Shaping an antibody around an aspartate loop of a cupin protein

An aspartate followed by two glycines forms a distinctive loop on the target, a cupin type-2 domain-containing protein from unclassified Candidatus Rokubacteria. The binder is an antibody Fv. All structures and outcomes here are computed, and none is measured.

Target sequence: MKGVDIKVMSTIELAPDMPGHQLRIRTITFEPGGKVGVHSHKDRPAFAYIREGMLTELRDGGYVKQYKPGDVLTESRDVTHSAENRGKSKLVIVGVDVIKKP

Starting design: VH: EVQLVESGGGLVQPGGSLRLSCAASGFDVYKFSTHWVRQAPGKGLEWVASILPLLESTSYADSVKGRFTISADTSKNTAYLQMNSLRAEDTAVYYCARKKAPNPNNPSSNLGFEYWGQGTLVTVSS VL: DIQMTQSPSSLSASVGDRVTITCRASQSIYNYLAWYQQKPGKAPKLLIYSASTLQSGVPSRFSGSRSGTDFTLTISSLQPEDFATYYCQQYDVSTGRSTFGQGTKVEIK

Predicted complex (target, then binder):
């Protein structure tokens, strides 16, 4: 990750229904030019809500999509992608994911 | 229309090298991953490697890691498989393949190899 | 490492028979499974993707289903052109890697 800051805001324990898992909410801030390289959501389904700025998402097959404030990026288990801030101001995302506990 | 054409196969001695080409048309090799799948004579299919230049992503099967290198020349719309330290068990028909295009309504549903080349035979023999 | 165990390795059937081929995954792969048909000297042809979705142009006598980690390809009424070898394939979205089953050769009795 380049030019990206992550703040965990809260978690919810999902036991006993999903042992060893948590629902997590984070603030993710991208500086101009900030980038998260290719990664998979197979084991970490998520939503990303765009609070501020614009997100560029890239997937296999020439998929390039812009997300503006108020948009939601759905990161189901079959999503493998990269994300970047191509803008000149910061990008702020609220991310919610299901994670396996450390 | 989408086409993939392999070339560069042939007879090579063990320990030798060979470079396969996958010339693509009807799509941009920069934007779509290119996959190599091989099939030894009388045997099943084995995935070998993939490249997606857009995401700066490469992957290799354990059986070839360290010996094979996948690359792409986007100006020629061609992917390459450089095969070094070849072994008898690398003898196979080598196909290149591309996944289905993403569905606009469900862009994550492109998991099957819809397009295949004709294959190029590599024989590793003394 | 995800293993795909395909069965049977071969079968003989008559035109009009119902044919069933199975693949079992060593762990959950959700519905990330495809089925292919391959005839001698030809590249594989995609039949089914996402476990049960029929590829465009594939006859409706082909169908796929999933129960947990067990996947089934069914040919409801075998035709002479269905004489081929069939492969299942899982695609690991996290790594971009694939694993194929060992194949099932369908022969006409």

Numbering is sequential along each chain. At the start, heavy-chain Ser33, Leu52 and Lys99 surround that aspartate, target Asp60, while heavy-chain Lys31, Phe32 and Pro102 meet the adjoining glycines. The light chain faces a second patch around target Lys42, Arg77 and Asp78.

The first candidate changes heavy-chain leucine 54 to arginine. Judged against the starting design, the edit confers improved predicted binding. In CDR-H2, the leucine only grazes target Arg59, whereas the arginine rests against target Leu58, and heavy-chain Leu55 gains contact with target His81. The longer side chain may reach this strand more comfortably. This candidate becomes the running best.

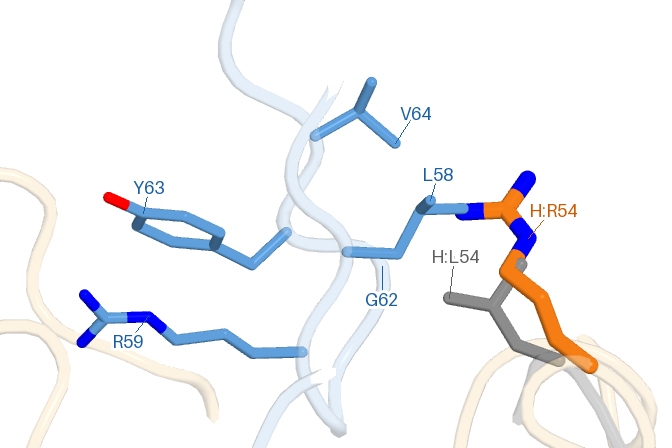
Heavy-chain leucine 54 (gray) to arginine (orange), with target residues including Leu58 and Arg59 in blue. Dashes in these pictures mark polar contacts in a single prediction; some don't hold up in repeat predictions, and the text doesn't count them.

With heavy-chain phenylalanine 32 changed to leucine, the binder is predicted to fall far below the running best. The CDR-H1 ring lies against target Gly61, and the variant cannot be placed reliably. Glycine leaves its backbone exposed, and a flat ring plausibly covers it better than a branched side chain.

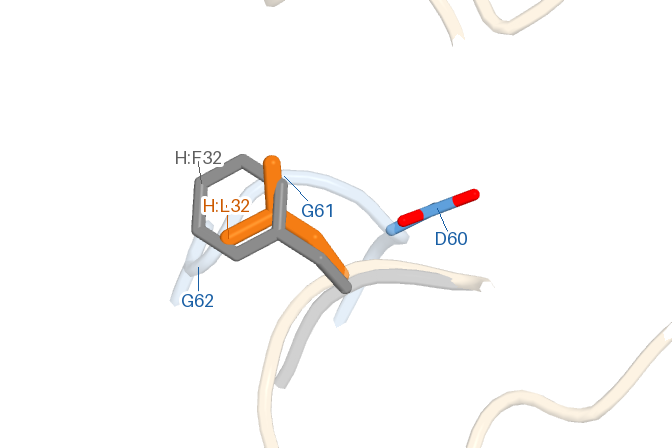
Heavy-chain phenylalanine 32 to leucine, beside target Asp60, Gly61 and Gly62.

The prediction for heavy-chain leucine 52 to asparagine is a large loss in affinity. This CDR-H2 leucine presses against target Asp60. Asparagine hydrogen-bonds to it instead, and heavy-chain Leu55 loses target His81. The new bond may not repay the lost packing and the cost of stripping water from an amide.

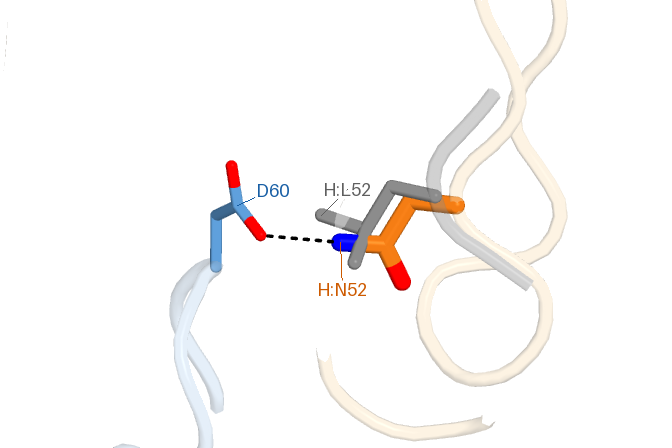
Heavy-chain leucine 52 to asparagine, beside target Asp60.

If heavy-chain arginine 54 is changed to aspartate, the binder is expected to bind much worse. The short side chain scarcely reaches target Leu58, and the contact with target His81 again disappears. Besides losing packing, the edit reverses a charge near the target's aspartate loop, which may add repulsion.

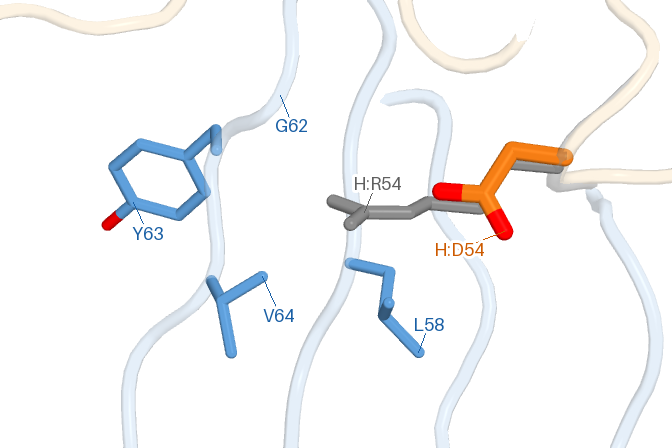
Heavy-chain arginine 54 to aspartate, near target Leu58, Gly62, Tyr63 and Val64.

Judged against the running best, heavy-chain lysine 99 to glutamate confers greatly diminished predicted binding. The CDR-H3 lysine forms a salt bridge with target Asp60, and no dependable complex emerges for the variant. The likely reason is that two negative charges would now face each other.

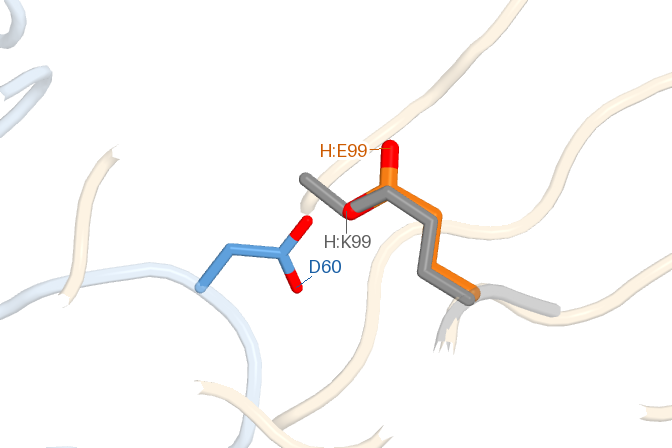
Heavy-chain lysine 99 to glutamate, laid onto the earlier design's pose beside target Asp60.

With heavy-chain leucine 52 changed to phenylalanine, the modelled binder underperforms the running best by a wide margin. The ring still touches target Asp60, though heavy-chain Leu55 parts from target His81. Both side chains are hydrophobic, so size or shape is the more probable difficulty.

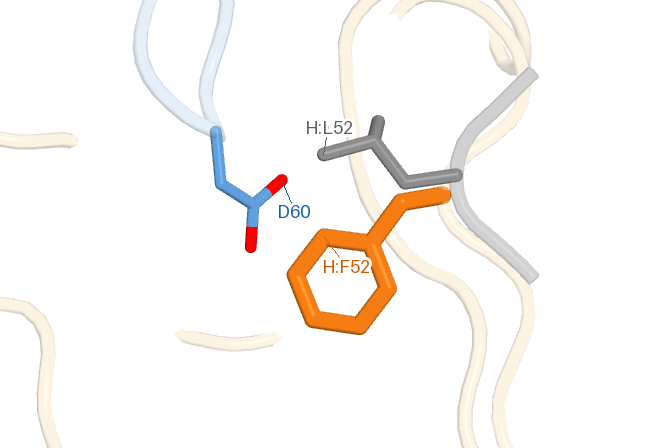
Heavy-chain leucine 52 to phenylalanine, beside target Asp60.

Heavy-chain leucine 52 to tryptophan reads as a large loss in computed affinity. The indole lies against target Val38 instead of Asp60, while heavy-chain Arg54 loses target Leu58 and heavy-chain Leu55 loses target His81. The bulky ring seems to disturb how its CDR-H2 neighbours sit.

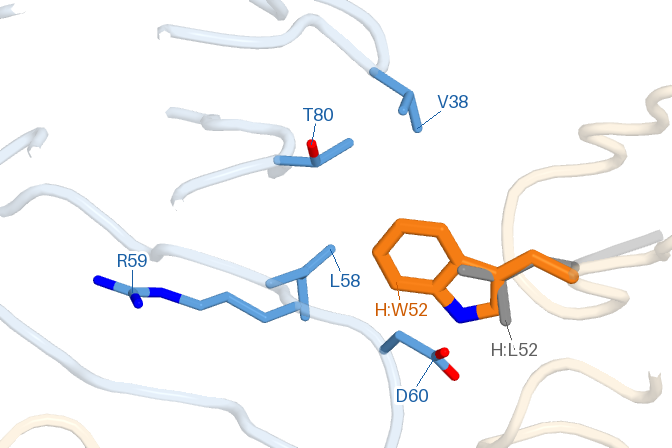
Heavy-chain leucine 52 to tryptophan, near target Val38, Leu58 and Asp60.

If heavy-chain serine 33 is changed to aspartate, binding is predicted to be far worse. This CDR-H1 serine hydrogen-bonds to target Asp60 through both backbone and hydroxyl, and the variant's placement is uncertain. A carboxylate cannot replace the hydroxyl as a donor and probably repels the target's own.

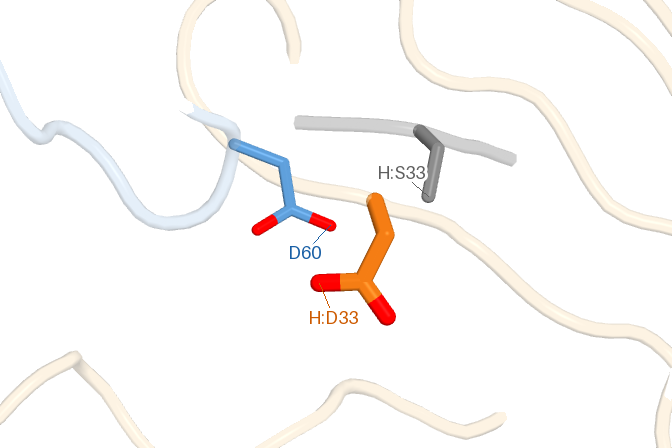
Heavy-chain serine 33 to aspartate, beside target Asp60.

Judged against the running best, light-chain tyrosine 30 to phenylalanine confers essentially no change in predicted binding. The CDR-L1 ring stays against target Arg77 but loses its hydrogen bond to that residue. This suggests the bond is worth little, perhaps because water can replace it. The running best keeps tyrosine.

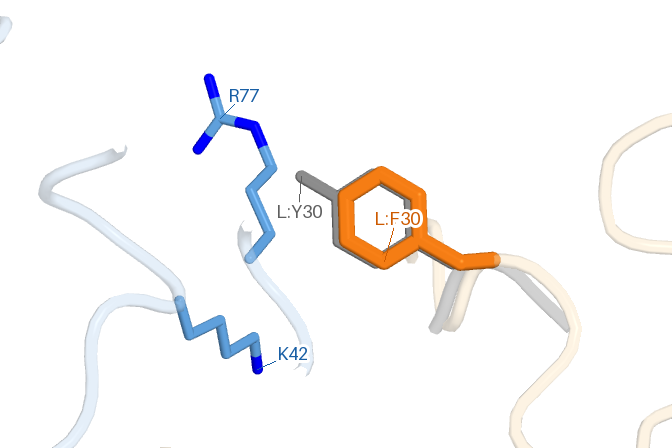
Light-chain tyrosine 30 to phenylalanine, near target Lys42 and Arg77.

With heavy-chain serine 33 changed to glycine, the binder is expected to trail far behind the running best. The hydroxyl that bonds to target Asp60 is gone, and no reliable arrangement is found. Glycine adds neither charge nor bulk, so the serine itself appears to matter, as a donor or by steadying the loop.

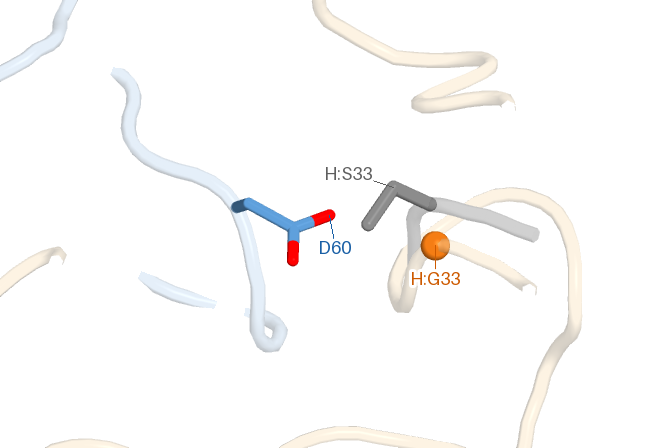
Heavy-chain serine 33 to glycine, beside target Asp60.

For heavy-chain leucine 52 to tyrosine, the prediction is a steep loss in affinity. Where leucine fits against target Asp60, tyrosine yields no trustworthy complex. Together with asparagine, phenylalanine and tryptophan, this points to a space suited to a medium-sized, nonpolar side chain.

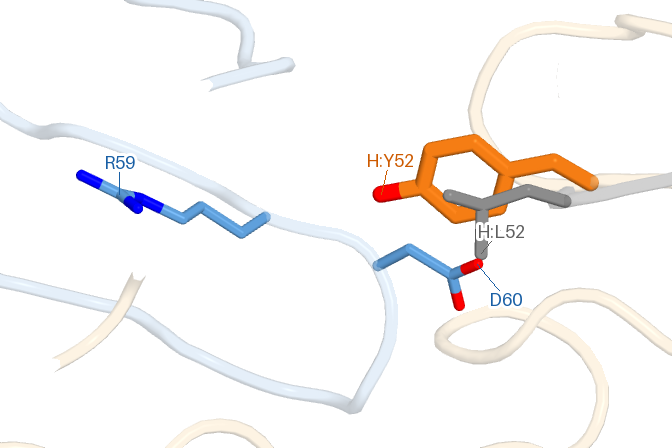
Heavy-chain leucine 52 to tyrosine, near target Arg59 and Asp60.

If light-chain serine 94 is changed to lysine, the binder is predicted to bind about equally well. The CDR-L3 serine touches target Lys42. Lysine keeps that contact, reaches target Ser40 and forms a salt bridge with target Asp43. Restraining a flexible side chain beside another lysine may cancel the benefit. The edit is not carried forward.

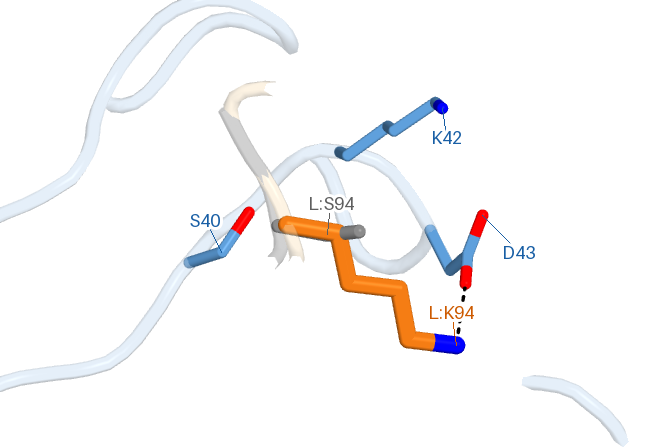
Light-chain serine 94 to lysine, near target Ser40, Lys42 and Asp43.

Judged against the running best, heavy-chain lysine 31 to leucine leaves computed binding about the same. Either residue touches target Gly62 and bonds backbone to backbone with target Gly61 and Gly62, which probably explains the tolerance. Heavy-chain Arg54 gains hydrogen bonds to the backbone of target Arg59 and Tyr63. The target His81 contact disappears without a net penalty, so its loss alone is a doubtful explanation for earlier declines. Lysine stays.

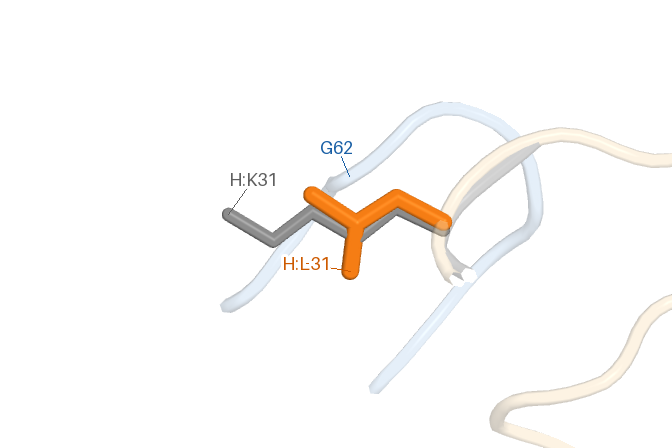
Heavy-chain lysine 31 to leucine, beside target Gly62.

With heavy-chain arginine 54 changed to phenylalanine, the modelled binder underperforms the running best. The ring keeps contact with target Leu58 and adds Gly62 and Val64, while heavy-chain Leu55 loses target His81. Broader packing does not seem to be enough. Arginine's lead over leucine, aspartate and phenylalanine may come from combining reach with a positive, polar tip.

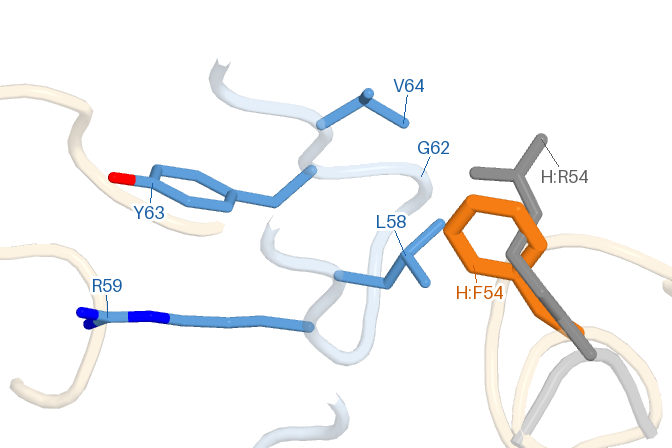
Heavy-chain arginine 54 to phenylalanine, near target Leu58, Gly62 and Val64.

Heavy-chain proline 102 to asparagine reads as a loss in predicted affinity. The CDR-H3 proline sits against target Gly61, whereas asparagine bonds to the backbone of target Asp60 and touches target Tyr63. Other contacts shift too: heavy-chain Phe32 replaces Lys31 in packing against target Gly62, and heavy-chain Ser108 no longer rests on target Asp78. Proline's rigid ring may hold a loop shape worth more than the new bond.

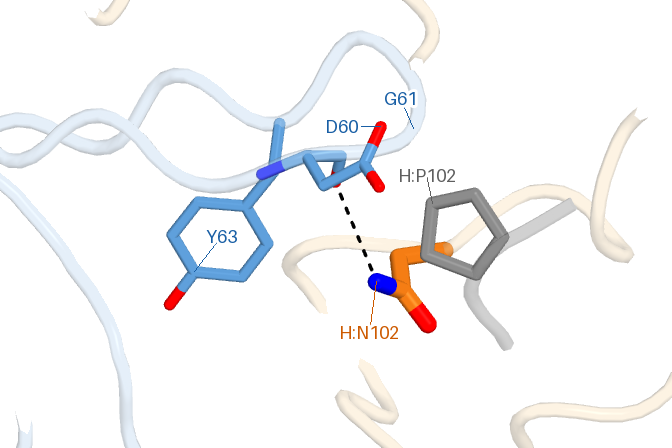
Heavy-chain proline 102 to asparagine, near target Asp60, Gly61 and Tyr63.

If heavy-chain glycine 112 is changed to proline, the binder is expected to bind better. Neither residue makes lasting contact with the target, but other parts of CDR-H3 gain some. Heavy-chain Pro107 bonds through its backbone to target Arg59, and heavy-chain Ser109 bonds backbone to backbone with target Asp78 and touches target Val79. In exchange, heavy-chain Lys99 loses its salt bridge to target Asp60, light-chain Tyr32 its bond to the target Asp78 backbone, and light-chain Val93 its contact with target Lys42. Proline restricts the backbone and plausibly favors a better-fitting loop. This candidate becomes the running best.

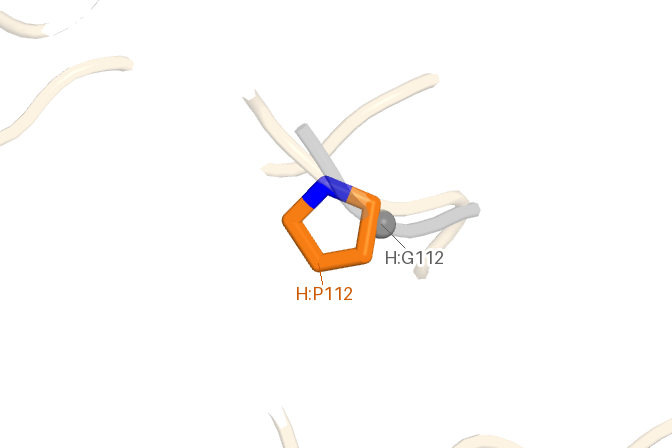
Heavy-chain glycine 112 to proline, with no target residue near enough to be drawn.

The best design overall carries heavy-chain leucine 54 to arginine and glycine 112 to proline. It is predicted to bind far better than the start, and its interface is modelled with confidence.

Final design: VH: EVQLVESGGGLVQPGGSLRLSCAASGFDVYKFSTHWVRQAPGKGLEWVASILPRLESTSYADSVKGRFTISADTSKNTAYLQMNSLRAEDTAVYYCARKKAPNPNNPSSNLPFEYWGQGTLVTVSS VL: DIQMTQSPSSLSASVGDRVTITCRASQSIYNYLAWYQQKPGKAPKLLIYSASTLQSGVPSRFSGSRSGTDFTLTISSLQPEDFATYYCQQYDVSTGRSTFGQGTKVEIK

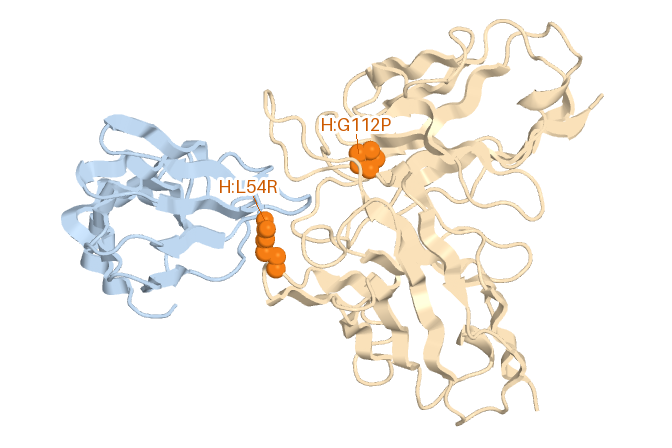
The final complex, with the target pale blue, the binder pale orange, and heavy-chain Arg54 and Pro112 as orange spheres.

Against this target, the predictions favor a close fit around the loop from Asp60 to Gly62. That means a small hydrogen-bond donor at heavy-chain Ser33, a medium aliphatic side chain at heavy-chain Leu52, and the rings of heavy-chain Phe32 and Pro102 over target Gly61. They also favor a long, positive side chain at heavy-chain position 54, beside target Leu58, and proline at heavy-chain position 112, with CDR-H3 lying along target Asp78 to Thr80. Heavy-chain Glu56 and light-chain Asp92 pair with target Lys35 and Lys42, respectively, though no edit tests their worth.

The predictions disfavor acidic residues at heavy-chain positions 33, 54 and 99, even though the salt bridge from position 99 appears dispensable. They also disfavor glycine at heavy-chain position 33 and aromatic rings or asparagine at heavy-chain position 52. Heavy-chain position 31 and light-chain positions 30 and 94 tolerate the edits tried without gaining from them. An added hydrogen bond or salt bridge does not by itself improve predicted binding, so the fit around target Asp60 deserves first attention.